# A two-helix binder face against a Parvarchaeum NERD domain protein

The binder covers a largely acidic surface on a NERD domain-containing protein from Parvarchaeum. Two helical stretches and nearby loops form the site, with nonpolar side chains lying among the charges.

Target sequence: MAYFYVEPDKKKVDWKKFENDAAEVFEAFDYEVNRDVRFKTTRRFQIDFIASNEKRIFFIDCKDHSYIPPEKEYEFAKMQLLRAKNFKKLKTDSNQKNIIMLVTKYKTNSLLMHKAGIGSILSVDYESLPELLRNIHLYEDELFTF

Starting binder, 77 residues: METFAELGERYARRLDSLFRQAEMLVGEGLERVEANPGDEREVERVARAVSVFARIIERALEEYKEAIEELARALRQ

Predicted structure:
């Protein structure tokens, strides 16, 4: 490997760019975004970003997979729920709805995932994210919140 | 496997949808700008919305270019 910045940083730069692009969509809808949230409870956790306004807090996990099988998508959602619940142990007193969301770089087959113990979790591709956020009020009663 | 014509139609519909969404969000933003004269934050929100859709459309066009190249390779063998 040459010792200049380009080659070792390609995947990190691409991931950071996609994550930032997704976060900027939330900012265009007036959410405050906290990026790369790291914290510790029983173990160390990392959340790609958290987007919040007066009504809602989204806990976002970004995926750049070209295809995600449904069983793997469920496992990602389960992990994000674990992260979000542990984050809430460190924060108190919110009247906002807490929403788990996977944001994928490419089209996904499932908007709402339902599995025993998880409920309805959002899995939304980046391109569809603005339309979802514009219409989020239509989904609020169906979403798993905590 | 898609033909070039089918690929083009799929991406034309996709881009048309993106432009319509951008028009709705920007239009709602411009209504707020008109309702709040002198509020620079509303102007900034509209500008941000335009920037967001520009980036989304840019990524869609990159995918279209890649899809064209992939189809061309598949048709050669």
């Amino acid at each position: 490997m040459a010792y200049f910045y380009v080659e070792p940083d390609k995947k990190k730069v691409d991931w950071k760019k996609f994550e930032n692009d997704a976060a900027e969509v939330f900012e265009a809808f007036d959410y405050e975004v906290n990026r790369d949230v790291r914290f510790k409870t029983t173990r160390r956790f990392q959340i790609d970003f958290i987007a919040s306004n007066e009504k809602r807090i989204f806990f976002i996990d970004c995926k750049d997979h070209s295809y995600i099988p449904p069983e793997k998508e469920y496992e990602f959602a389960k992990m994000q729920l674990l992260r979000a619940k542990n984050f809430k142990k460190l924060k108190t007193d919110s009247n906002q709805k807490n929403i788990i969301m996977l944001v994928t770089k490419y089209k996904t087959n499932s908007l709402l995932m339902h599995k025993a113990g998880i409920g309805s979790i959002l899995s939304v591709d980046y391109e569809s994210l603005p339309e979802l956020l514009r219409n989020i009020h239509l989904y609020e009663d169906e979403l798993f919140t905590f | 496997m898609e033909t070039f014509a089918e690929l083009g139609e799929r991406y034309a519909r996709r881009l048309d949808s993106l432009f319509r969404q951008a028009e709705m969000l920007v239009g709602e933003g411009l209504e707020r700008v008109e309702a709040n004269p002198g509020d620079e934050r509303e102007v900034e929100r509209v500008a941000r919305a335009v920037s967001v859709f520009a980036r989304i459309i840019e990524r869609a066009l990159e995918e279209y270019k890649e899809a064209i190249e992939e189809l061309a390779r598949a048709l050669r063998q």

All structures and binding changes described here are computed predictions, not measurements. Each variant is compared with the parent sequence, the best design up to that point.

## The contact faces of the two helices

The first variant combines R45->K, V52->E and F53->H in binder helix 2, and predicted affinity decreases sharply. The model cannot place it reliably. In the parent, R45 forms a salt bridge with target D30, V52 rests against target E24, V25 and A28, and F53 covers target P130. A glutamate beside E24 is a plausible liability, though the replacements cannot be judged separately.

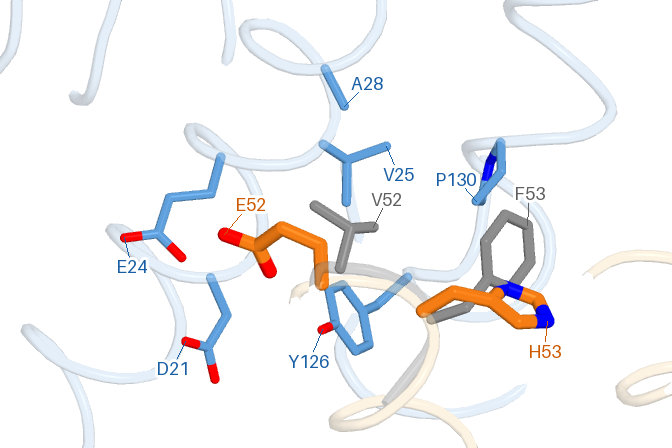
V52->E and F53->H near target E24, V25, A28 and P130, with old side chains gray, new ones orange and target residues blue. Only one of the repeated predictions is pictured each time, with dashes for its possible hydrogen bonds; only those that persist from model to model count as bonds in the text.

L18->Y, in helix 1, brings a large decrease in predicted affinity. Like the leucine, the tyrosine lies against target E127, and it adds a hydrogen bond to it. However, binder R59 loses its salt bridge to target D21, and binder E63 approaches the like-charged E127. The larger ring may unsettle its neighbors.

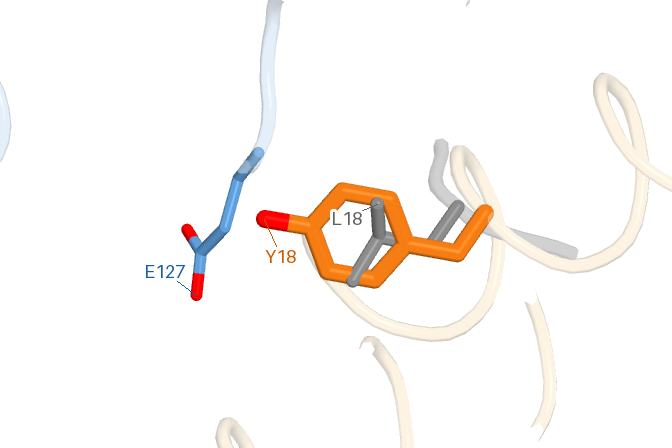
L18->Y beside target E127.

With L25->W and E28->W in helix 1 and E63->F in helix 2, predicted affinity decreases steeply. No dependable binding geometry emerges. In the parent, L25 touches target F29, E28 pairs with target R134, and E63 lies against target Y106. The aromatic rings remove a charge pair and may be too bulky.

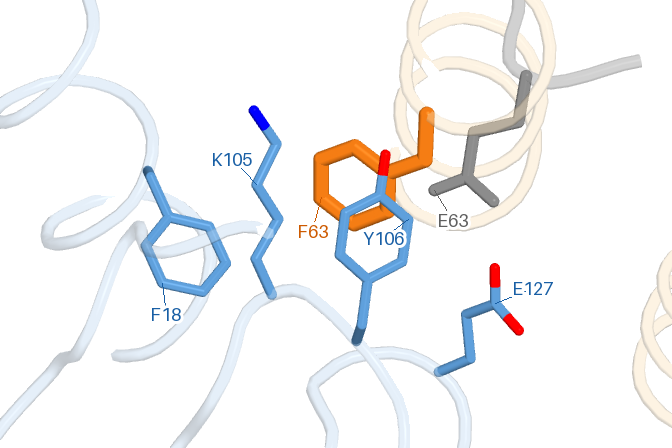
E63->F with target F18, K105, Y106 and E127.

The next variant carries L18->Y, L25->I and I56->N, and predicted affinity decreases greatly. Its placement is uncertain. Parent I56, in helix 2, sits against target Y126, E127 and P130, where a polar amide would probably fit poorly. L18->Y is damaging alone, however, so the other replacements need not be responsible.

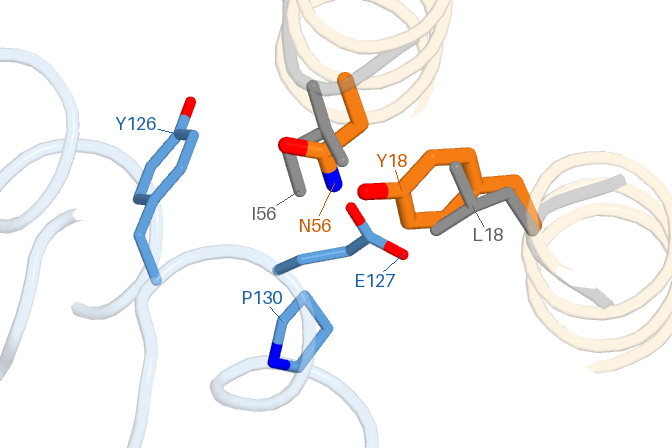
I56->N and L18->Y near target Y126, E127 and P130.

Combining Q21->E in helix 1 with R48->E and A49->Y in helix 2 produces a large decrease in predicted affinity. The complex is again poorly defined. Parent Q21 grazes target P130 and E131, R48 lies against target E27 and A28, and A49 has no persistent contact. Both new glutamates would face acidic residues, suggesting repulsion.

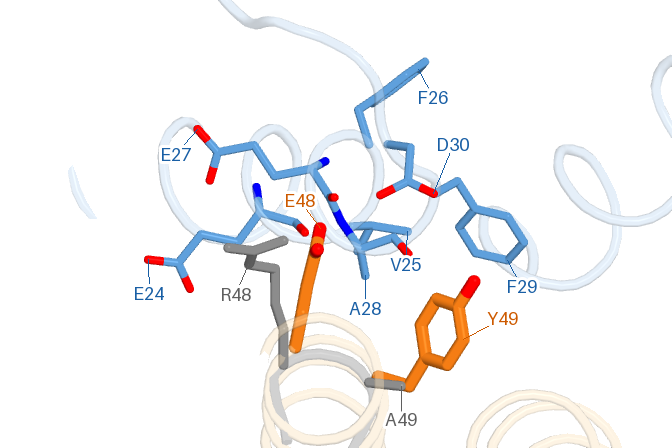
R48->E and A49->Y along target residues E24 to D30.

For E28->L alone, predicted affinity decreases sharply. Leucine cannot make the salt bridge to target R134, and the model no longer settles on a binding position. This single replacement suggests that the charge pair is an important anchor for helix 1.

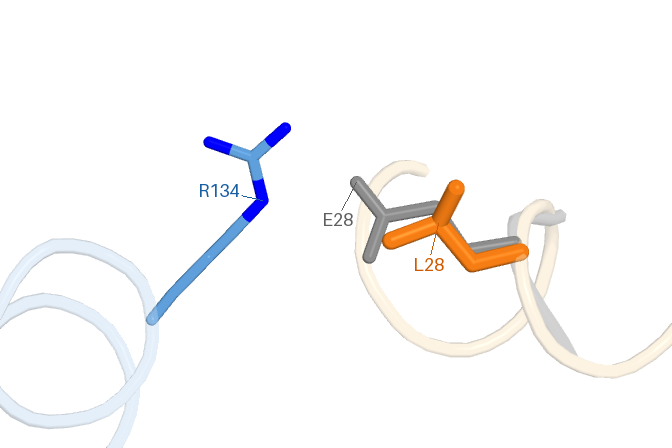
E28->L opposite target R134.

L18->F, E28->Q and V52->I together give a steep decrease in predicted affinity. There is no trustworthy pose to inspect. Glutamine removes the charge facing target R134, while the other replacements enlarge side chains against target E127 and V25. The lost charge is a likely contributor, given E28->L.

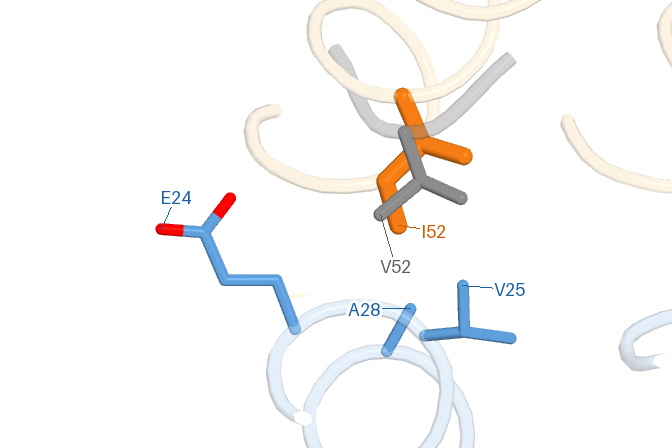
V52->I beside target E24, V25 and A28.

## Around target D21, and across the helix pair

With R55->Y in helix 2, predicted affinity decreases. The arginine forms a salt bridge with target D21, although it sits near the positive target K17. Tyrosine hydrogen-bonds to D21 and touches target Y126, but binder R59 also loses its bridge to D21. Neutral contacts apparently do not make up for those charge pairs.

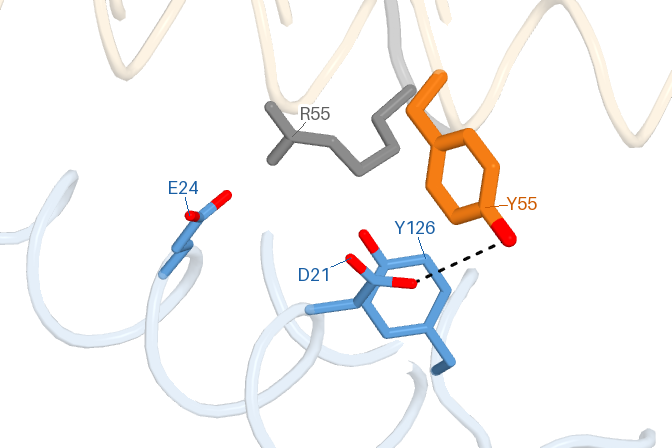
R55->Y with target D21, E24 and Y126.

With R55->K, predicted affinity increases. Lysine keeps the salt bridge to target D21, adds another to E24, and avoids the close approach to K17. Retaining the positive charge while placing it better probably explains the gain. Binder Q21 also hydrogen-bonds to the target E131 backbone, but it does so with R55->Y too. This variant becomes the parent sequence.

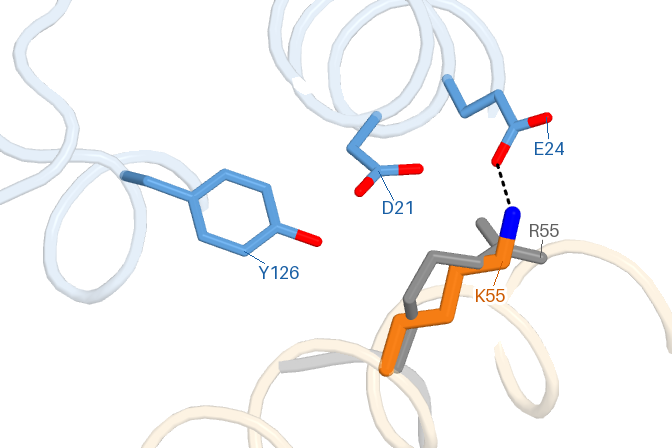
R55->K with target D21, E24 and Y126.

The next variant combines Q21->K, A49->M and K55->R, and predicted affinity increases. K21 trades the backbone hydrogen bond for a salt bridge with target E131. M49 reaches target F29, where alanine only brushed A28, and binder L25 shifts from F29 to target P130 and R134. The restored R55 pairs with D21 but not E24.

Since lysine outperforms arginine at 55 in the earlier comparison, the gain probably comes from K21, M49 or both, though neither is tested alone. All three replacements carry forward into the new parent sequence.

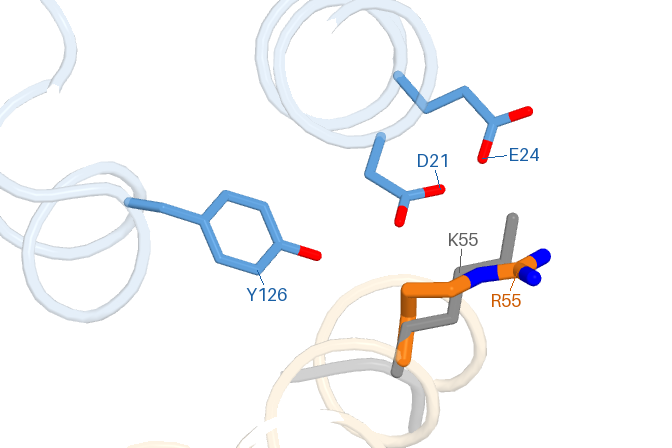
K55->R with target D21, E24 and Y126.

R59->Y, farther along helix 2, leaves predicted affinity essentially unchanged. Here the arginine bridges target D14 and D21 and lies against F18 and Y126, but comes close to the positive K105. Tyrosine keeps the aromatic contacts, hydrogen-bonds to D21 and rests against K105. Added packing and relief of repulsion may offset the lost salt bridges. The parent keeps R59.

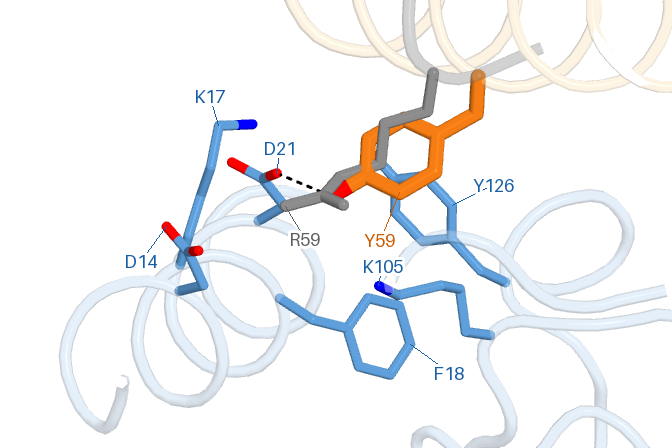
R59->Y among target D14, F18, D21, K105 and Y126.

## The D30 edge and the surface around P130

When E31->R, R45->K and R48->D are combined, predicted affinity decreases. Position 31, in helix 1, makes no lasting target contact with either side chain, and K45 preserves the salt bridge to target D30. The clearest change is at 48. Arginine bridges D30 and hydrogen-bonds to the target E27 backbone, whereas aspartate only skims A28. Putting a short acid at this acidic edge is the likeliest cause.

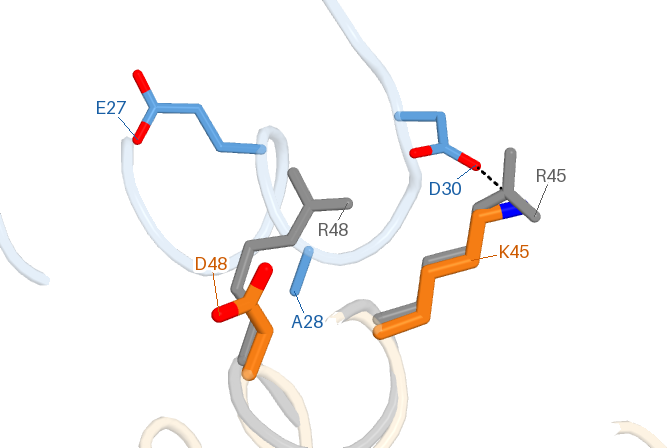
R48->D and R45->K near target E27, A28 and D30.

Predicted affinity decreases with I56->L. Leucine still touches target Y126 and E127 but loses P130, and nearby binder R59 gives up its contact with target F18 and its bridge to D21. The two side chains are equal in size, so the branching of isoleucine seems to matter.

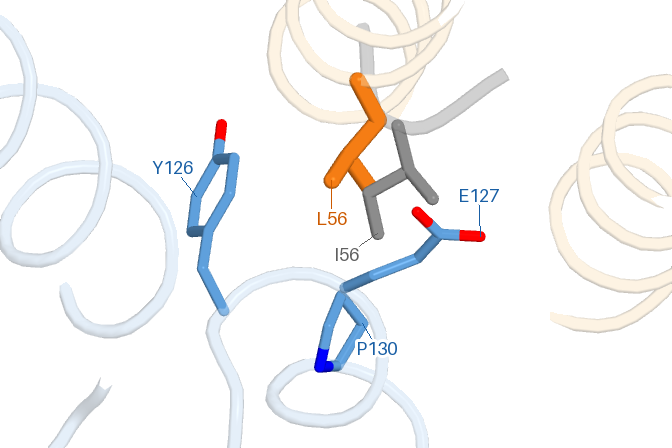
I56->L against target Y126, E127 and P130.

The variant with K21->Q, L25->R and I56->L shows a large decrease in predicted affinity. Q21 cannot form the salt bridge to target E131, R25 brings positive charge beside target R134, and both R25 and L56 lose contact with P130. The drop exceeds that for I56->L alone, suggesting an added cost from one or both helix 1 replacements.

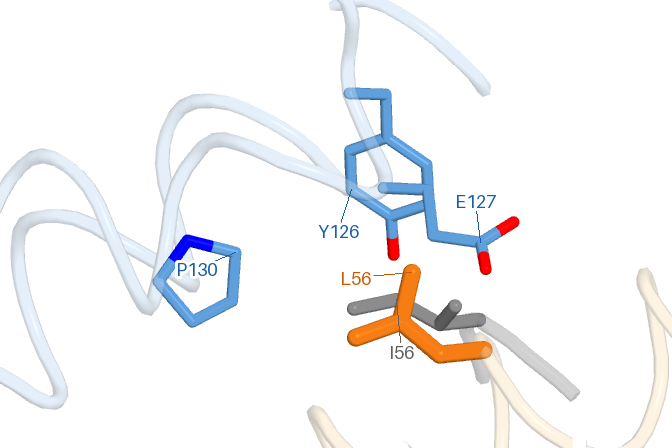
I56->L with target Y126, E127 and P130.

For L18->K, predicted affinity decreases greatly. Lysine keeps the contact with target E127 and adds a salt bridge and a backbone hydrogen bond, so its own contacts do not explain the loss. As with L18->Y, binder E63 moves near E127. Leucine may help hold the binder's helices in a suitable arrangement.

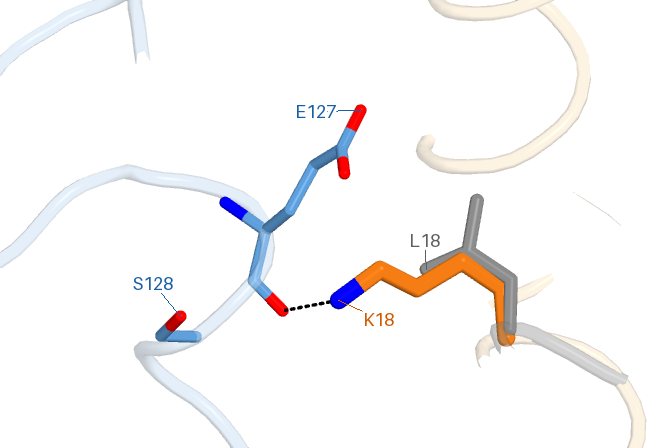
L18->K near target E127 and S128.

With L25->K, R48->N and R55->Q, predicted affinity decreases sharply. The model finds no convincing placement. The neutral amides cannot reproduce the parent's salt bridges to target D30 and D21, and lysine puts a charge where leucine meets target P130 and R134. Any of these could contribute.

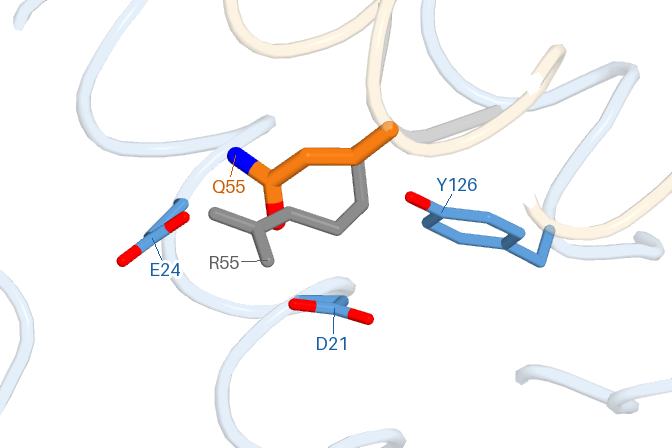
R55->Q with target D21, E24 and Y126.

## The whole interface

The best design is the variant made with Q21->K, A49->M and K55->R. Because position 55 returns to arginine, it differs from the start only at 21 and 49. Its predicted affinity is far higher than the starting design's, and its interface is modelled with confidence.

Final binder: METFAELGERYARRLDSLFRKAEMLVGEGLERVEANPGDEREVERVARMVSVFARIIERALEEYKEAIEELARALRQ

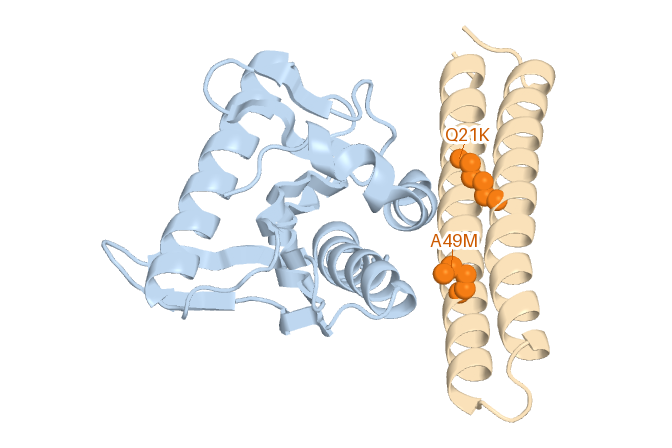
The final complex, with the target pale blue, the binder pale orange and side chains that differ from the start as orange spheres.

The predictions favor nonpolar packing bordered by matched charges. Binder I56 and L18 are each preferred to the single replacements tried. L25 and F53 cover target P130, V52 meets V25, and M49 reaches F29, although evidence for these comes only from combined replacements.

Among the charges, the clearest preferences are for glutamate at binder 28, facing target R134, and a positive side chain at 55, facing D21. Lysine at 55 remains untested alongside K21 and M49. The best design also pairs binder R14 with target E127, K21 with E131, and R45 and R48 with D30. Position 59 accepts arginine or tyrosine about equally.

The predictions argue against neutralizing 28 or 55, and against tyrosine or lysine at 18, even when they add polar contacts. More tentatively, they disfavor acids at 21, 48 or 52, which face acidic target residues, and positive charge at 25, beside target R134.